A tryptophan in a loop, with a tyrosine and a short helix nearby, marks the binding site on this target, the cobalamin synthesis protein/P47K protein from Pseudomonas, or possibly one domain of it. The binder is an antibody Fv with a heavy chain (HC) and a light chain (LC). All structures and binding changes here are a computational model's predictions, not observations.

Target sequence: MGWRWHPSQQFDLQRVLHWLEGMAWRRAKVVIHSEGGWYSGNVLEGAPLAWQISEWRQDSRLELIFSAPHDVDTLQAQMAGCLA

Starting design: VH: EVQLVQSGAEVKKPGASVKVSCKASGYTSPYAAFHWVRQAPGQGLEWMGRIQHDPSLTNYAQKFQGRVTMTRDTSISTAYMELSRLRSDDTAVYYCARYSPHYWGQGTLVTVSS VL: QSVLTQPPSVSEAPRQRVTISCSGSSSFDEGTLLHWYQQLPGKAPKLLIYYNNHRPAGVSDRFSGSKSGTSASLAISGLQSEDEADYYCAAVDTSLQAWVFGGGTKLTVL

Predicted complex (target, then binder):
Amino acid sequence: MGWRWHPSQQFDLQRVLHWLEGMAWRRAKVVIHSEGGWYSGNVLEGAPLAWQISEWRQDSRLELIFSAPHDVDTLQAQMAGCLA
Amino acid sequence: EVQLVQSGAEVKKPGASVKVSCKASGYTSPYAAFHWVRQAPGQGLEWMGRIQHDPSLTNYAQKFQGRVTMTRDTSISTAYMELSRLRSDDTAVYYCARYSPHYWGQGTLVTVSS
Amino acid sequence: QSVLTQPPSVSEAPRQRVTISCSGSSSFDEGTLLHWYQQLPGKAPKLLIYYNNHRPAGVSDRFSGSKSGTSASLAISGLQSEDEADYYCAAVDTSLQAWVFGGGTKLTVL
């Protein structure tokens, strides 16, 4: 599953981190624009969320891979709840 | 808020094992990891490992491999850290923590003395 | 070997500004994100700064973080006696999939 946000939209980075750490995804590939900067990560399940400073500027994007079906509308609403 | 409440202080003899519990309450996810971090008296923080929602995703610091076992019971939102073959230099405060880690328990003093 | 190096202690007068440095061994690079924890005497650690320069809710803006290359700094302005604590930098070693803490810095407010 994947989502994109316009680069003018900023996320609350702490909420994004808590949201992602509270889910059972197999892989999380992210680029997040926050008030303090742009961050990226490509994290497999079982690894810590070790993000890096990103030079990407086109959009914020998340790609989540799950082992079981998830409700896309619920996930999108939860992500929108992380906007600053 | 997420709250983490740990089991009480313990006194152990060398060679024994200790099992510390950490109960999560408040707004928390069953999928979030539990970290264990210890601190010997007058010393710094030392990461011991973390357990994910799936126990097969547990990761131990190399120093503790073979002596530490981390488990959890999601039905009561509780994580456990067991350290075996205790030595006097295992005397420390043992903290649990959740998320990256962001939320910390109050700590559990484990004293190992003959 | 993944190591984060901090000075063992720093001191400064009330209402002044102090910085605490943290430098990483070669396994950490300019892309590595640093975090800072405050530990008041007898208390559990508290997350102070994450991702180099972000403050969690409830952390005073007297605390700020920065990073240049592999070197990071925590700055505390307007020093108060309640800032006397141990301060730890932290990062993830991605090759070991392990958290690494610095040795800690004791701050004294004279």

Numbering is sequential along each chain. Binder residues carry HC or LC, and unprefixed residues belong to the target. Each candidate is compared with the parent sequence, the best design up to that point.

## Candidate 1

What does HC H53I + LC P56S do to the starting design?

Prediction: It ranks lower. In the parent, HC His53 rests against Ala24 and LC Pro56 grazes Gln14. The candidate has no reliably modelled pose, so contacts cannot explain the decline.

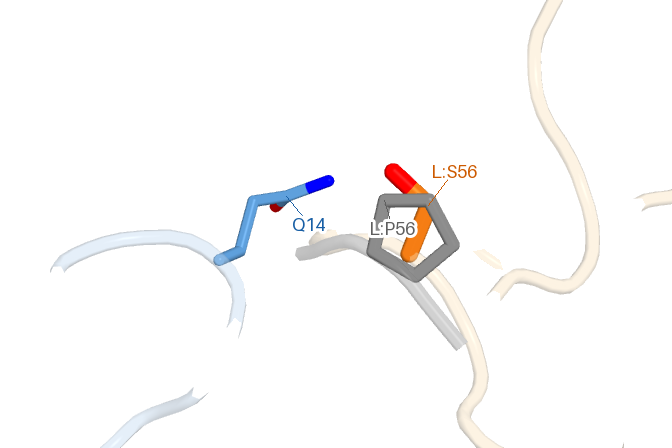
LC P56S is shown near Gln14, with the old side chain gray, the new one orange and target residues blue. Each close-up shows one of several predicted models, with close polar atoms joined by dashes; the text counts only contacts that most of the models share.

## Candidate 2

How does HC H102F + LC G31K fare?

Prediction: It ranks far higher and becomes the parent sequence. In CDR-H3, HC Phe102 keeps the histidine's packing against Gln14 and His18 but loses its hydrogen bond to His18, which now bonds with HC Tyr103. In CDR-L1, where glycine only brushed the target, LC Lys31 packs against Gln52 and forms a backbone-to-backbone hydrogen bond with Ile53. Either replacement could be responsible.

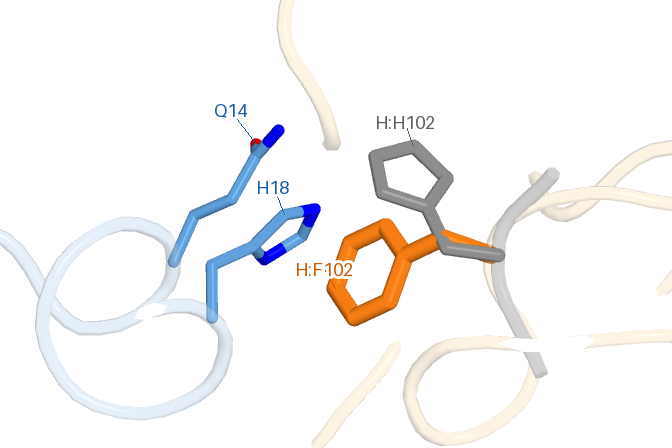
HC H102F is shown with Gln14 and His18.

## Candidate 3

What follows from HC Q52L + LC Y50T?

Prediction: Predicted affinity decreases sharply. HC Leu52 still meets Gly46, as glutamine did. The framework residue LC Tyr50, however, covered Leu13, Gln14 and Leu17 and hydrogen-bonded to the Gln14 backbone, whereas threonine scarcely reaches Gln14. HC Phe102 also loses its packing, so the tyrosine may support its neighbours on the helix.

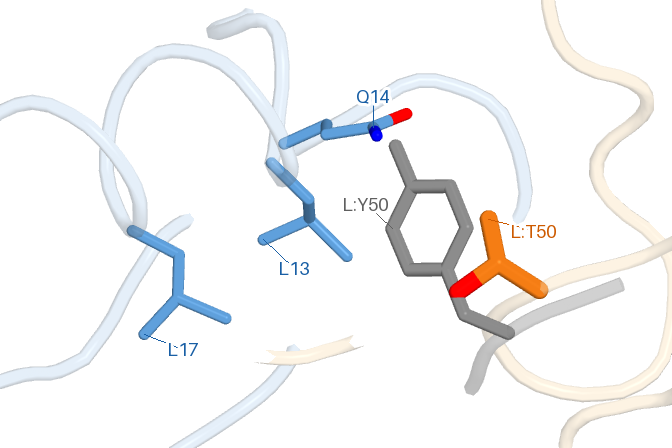
LC Y50T is shown with Leu13, Gln14 and Leu17.

## Candidate 4

How does CDR-H3 respond to HC S100G + HC F102L?

Prediction: The pair is predicted to weaken binding greatly. Glycine lacks the hydroxyl of HC Ser100 and loses the hydrogen bond to Glu21. HC Leu102 only skims Gln14, where the ring packed against both Gln14 and His18, and the HC Tyr103 bond to His18 disappears. A flat ring may suit this surface better than a branched side chain.

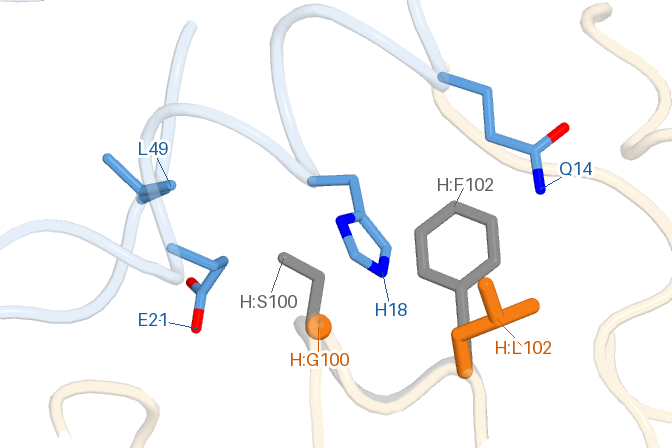
HC S100G + HC F102L is shown with Gln14, His18, Glu21 and Leu49.

## Candidate 5

Where does HC L57Y + LC K31I rank?

Prediction: It ranks far lower. The parent has HC Leu57 against Glu45 and Gly46, and LC Lys31 at Gln52 and Ile53. The candidate's placement is too uncertain to say what becomes of those contacts.

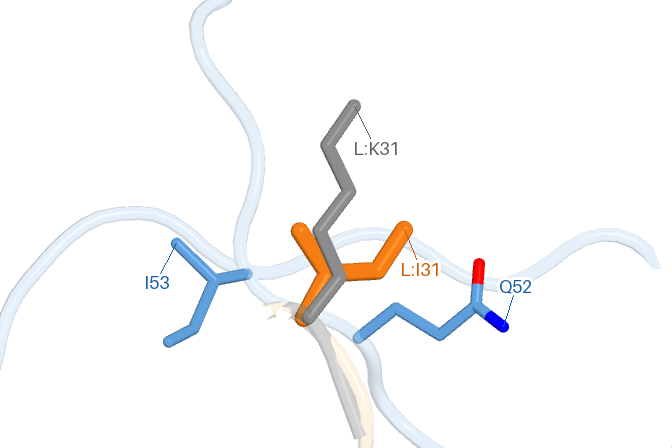
LC K31I is shown with Gln52 and Ile53.

## Candidate 6

What is the effect of HC Q52N + LC T94D?

Prediction: Predicted affinity decreases. Asparagine is one carbon shorter than HC Gln52 and largely loses touch with Gly46. LC Asp94, like the threonine before it, only grazes Ala50. Reduced reach or the added negative charge could account for the drop.

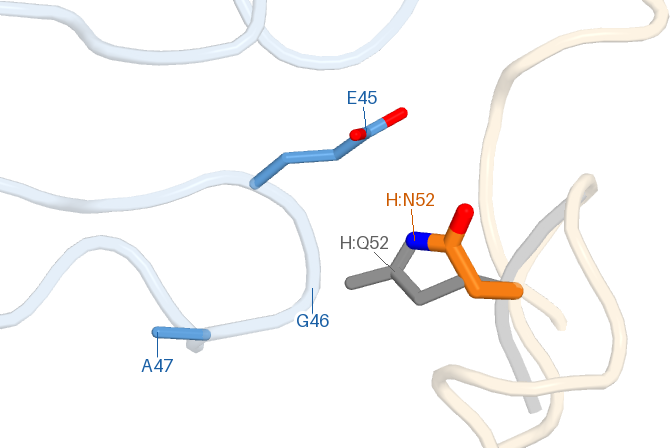
HC Q52N is shown with Glu45, Gly46 and Ala47.

## Candidate 7

What happens with HC L57Y + LC T94V?

Prediction: This candidate ranks much lower. Both new residues keep the old contacts, HC Tyr57 with Glu45 and Gly46 and LC Val94 faintly with Ala50. Elsewhere, HC Asp54 comes close to Glu45, pairing two negative charges, and heavy-chain contacts with Ala24, Glu21 and Gln14 are lost. The bulkier tyrosine may be shifting the heavy chain.

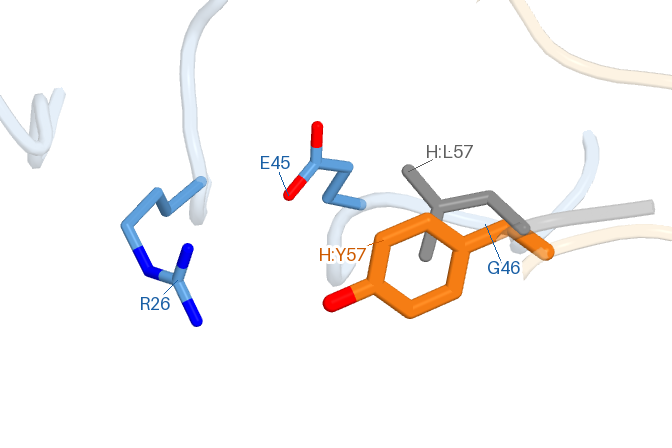
HC L57Y is shown with Arg26, Glu45 and Gly46.

## Candidate 8

How does HC Y31I + LC Q97E compare with the parent?

Prediction: A large decrease in affinity is predicted. In the parent, HC Tyr31 lies across Gly22, Met23 and Ala24, and LC Gln97 meets Ala47 and Pro48. Removing a broad ring or placing a charge beside nonpolar residues could be costly, but no dependable pose supports either explanation.

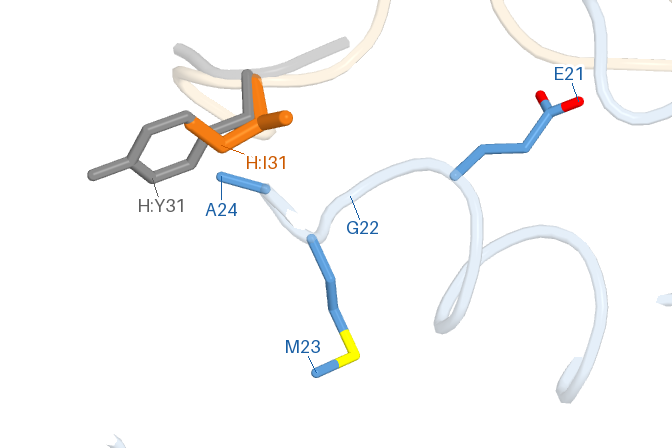
HC Y31I is shown with Glu21, Gly22, Met23 and Ala24.

## Candidate 9

What comes of HC A32Y + HC L57K?

Prediction: It ranks far lower. HC Ala32 touched only Glu21, while tyrosine adds packing on His18 and Gly22 and hydrogen bonds to His18. Yet HC Phe102 and HC Tyr103 lose interactions with that same histidine, suggesting competition for space. HC Lys57 keeps leucine's contact with Gly46 but not Glu45, and HC Arg50 loses its bond to the Gly46 backbone.

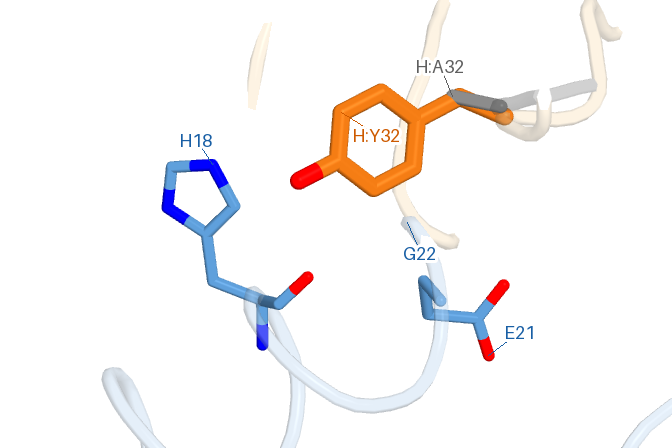
HC A32Y is shown with His18, Glu21 and Gly22.

## Candidate 10

Which way does HC F102H + LC K31N move the design?

Prediction: It is predicted to weaken binding substantially. HC His102 regains its hydrogen bond to His18, but the Gln14 packing and the HC Tyr103 bond to His18 are lost. LC Asn31 preserves lysine's contacts with Gln52 and Ile53. That points toward the phenylalanine, although the missing lysine charge could matter too.

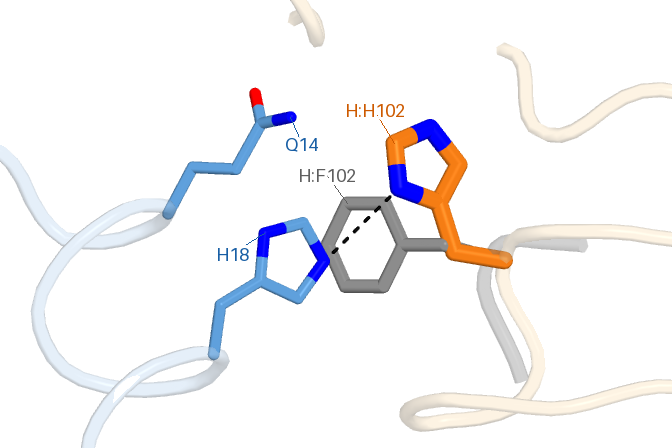
HC F102H is shown with Gln14 and His18.

## Candidate 11

What does LC L33P + LC N53I do?

Prediction: It ranks higher and becomes the parent sequence. LC Pro33 keeps leucine's contacts with Trp51 and Gln52 while giving up Tyr39 and Ile53. LC Ile53 packs against Gly36, which asparagine hardly reached. LC Tyr51 gains hydrogen bonds to Tyr39 and the Trp51 backbone, perhaps because the light chain settles more closely. The gain comes despite losing the HC Ser100 bond to Glu21.

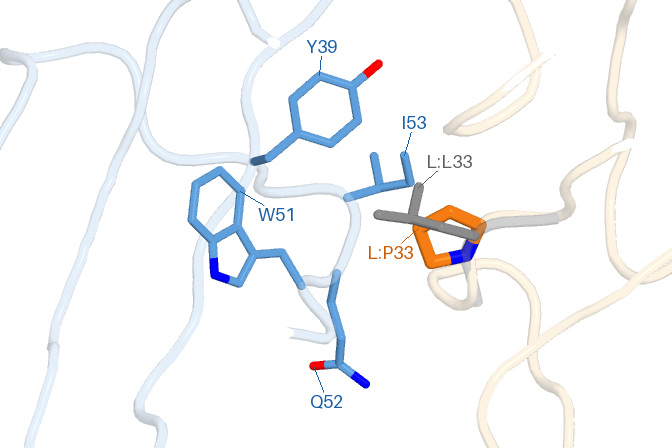
LC L33P is shown with Tyr39, Trp51, Gln52 and Ile53.

## Candidate 12

How does HC L57R + LC P33L perform?

Prediction: Predicted affinity decreases. HC Arg57 retains leucine's packing and adds a hydrogen bond to the Glu45 backbone, and LC Leu33 recovers Tyr39 and Ile53. However, HC Gln52 leaves Gly46 and HC Phe102 leaves the helix. The local gains seem to be outweighed by losses elsewhere.

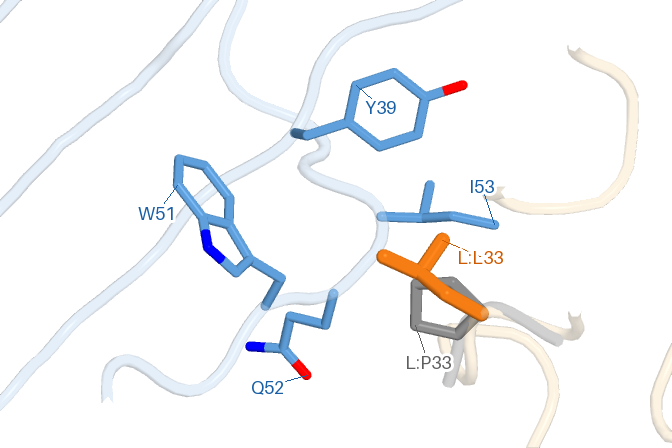
LC P33L is shown with Tyr39, Trp51, Gln52 and Ile53.

## Candidate 13

What results from HC L57Y + LC V92P?

Prediction: The pair ranks lower. LC Pro92 keeps valine's contact with Ala50 but loses Pro48. HC Tyr57 packs where leucine did, while HC Asp54 again approaches Glu45 and HC Phe102 loses its packing. The same charge pairing beside a different second replacement implicates the tyrosine.

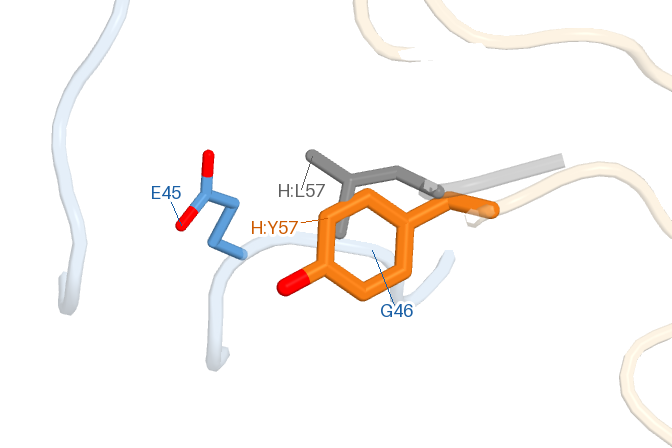
HC L57Y is shown with Glu45 and Gly46.

## Candidate 14

What is the outcome of HC H53V + LC K31V?

Prediction: Binding is predicted to weaken. HC Val53 makes no lasting contact, whereas histidine reached Ala24. LC Val31 touches Gln52 and keeps the backbone bond to Ile53, which needs no particular side chain. HC Phe102 also comes off the helix, an effect these local changes do not readily explain.

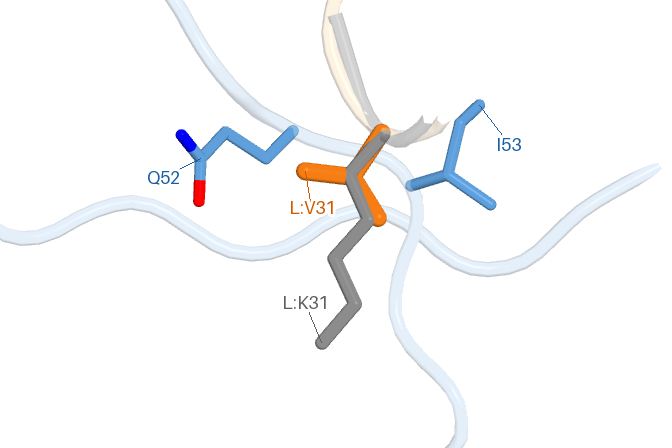
LC K31V is shown with Gln52 and Ile53.

## Candidate 15

Where does HC F102Y + LC Y51L land?

Prediction: It ranks far lower. HC Tyr102 trades packing on Gln14 for a hydrogen bond, and HC Tyr103 loses its bond to His18. In CDR-L2, LC Leu51 still meets Leu13, Tyr39 and Trp51, but loses Leu17 and the tyrosine's hydrogen bonds to the Leu49 and Trp51 backbones. Leucine probably fills this pocket less well, and it has no hydroxyl to offer.

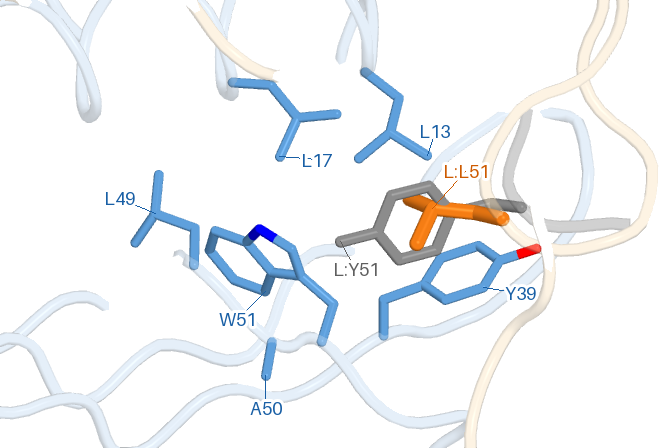
LC Y51L is shown with Leu13, Leu17, Tyr39, Leu49, Ala50 and Trp51.

## Candidate 16

What does HC Y103M + LC Y51F bring?

Prediction: Predicted affinity decreases steeply. LC Phe51 preserves all of the tyrosine's packing but none of its hydrogen bonds. HC Met103 loses both the packing and the bond that tyrosine made with His18, and HC Phe102 disengages as well. Both tyrosines may matter, though their contributions cannot be separated.

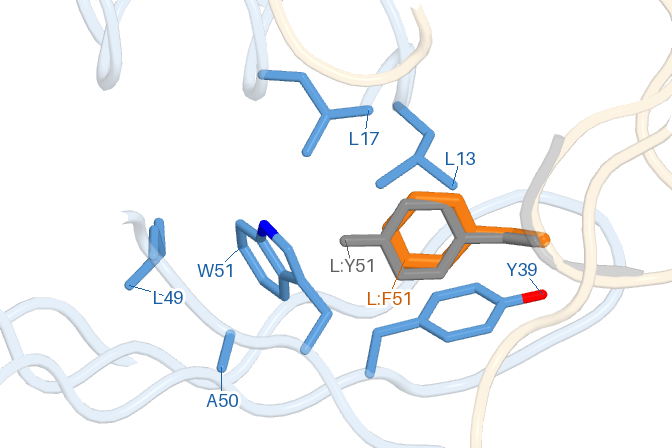
LC Y51F is shown with Leu13, Leu17, Tyr39, Leu49, Ala50 and Trp51.

## The resulting design

The best design is candidate 11, which carries HC H102F + LC G31K + LC L33P + LC N53I. It ranks far higher than the start, and its interface is predicted with confidence.

Final sequence: VH: EVQLVQSGAEVKKPGASVKVSCKASGYTSPYAAFHWVRQAPGQGLEWMGRIQHDPSLTNYAQKFQGRVTMTRDTSISTAYMELSRLRSDDTAVYYCARYSPFYWGQGTLVTVSS VL: QSVLTQPPSVSEAPRQRVTISCSGSSSFDEKTPLHWYQQLPGKAPKLLIYYNIHRPAGVSDRFSGSKSGTSASLAISGLQSEDEADYYCAAVDTSLQAWVFGGGTKLTVL

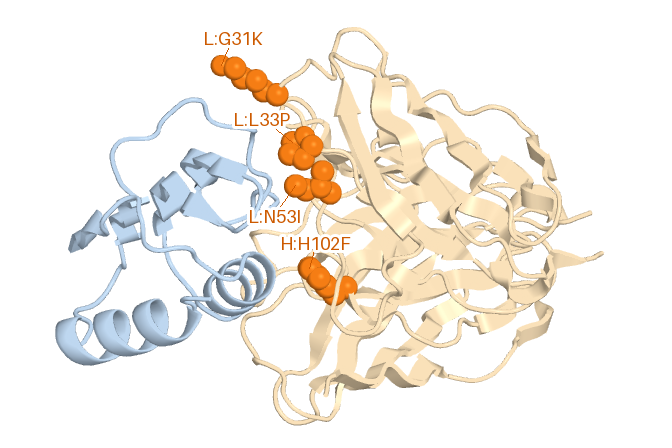
The whole final complex is shown with the target pale blue, the binder pale orange and side chains that differ from the start as orange spheres.

## What the target wants

Replacements always came in pairs, so preferences at single positions are inferences. The predictions favor aromatic side chains along the target's helix: HC Phe102 against Gln14 and His18, HC Tyr103 bonding to His18, and LC Tyr50 across Leu13, Gln14 and Leu17. In the pocket beside Trp51 they favor LC Tyr51, whose ring packs while its hydroxyl can bond to the target's backbone.

Around this core, they favor compact LC Pro33 together with nonpolar LC Ile53, and lysine at LC position 31, whose backbone pairs with the target's Ile53. Along the target's loops, they favor keeping HC Tyr31, HC Gln52, HC His53 and HC Leu57.

The predictions disfavor shrinking the aromatic residues, crowding His18 from HC position 32, and putting tyrosine or a positive charge at HC position 57. An added contact is no guarantee of progress, especially when it comes at the cost of the CDR-H3 hold on the helix.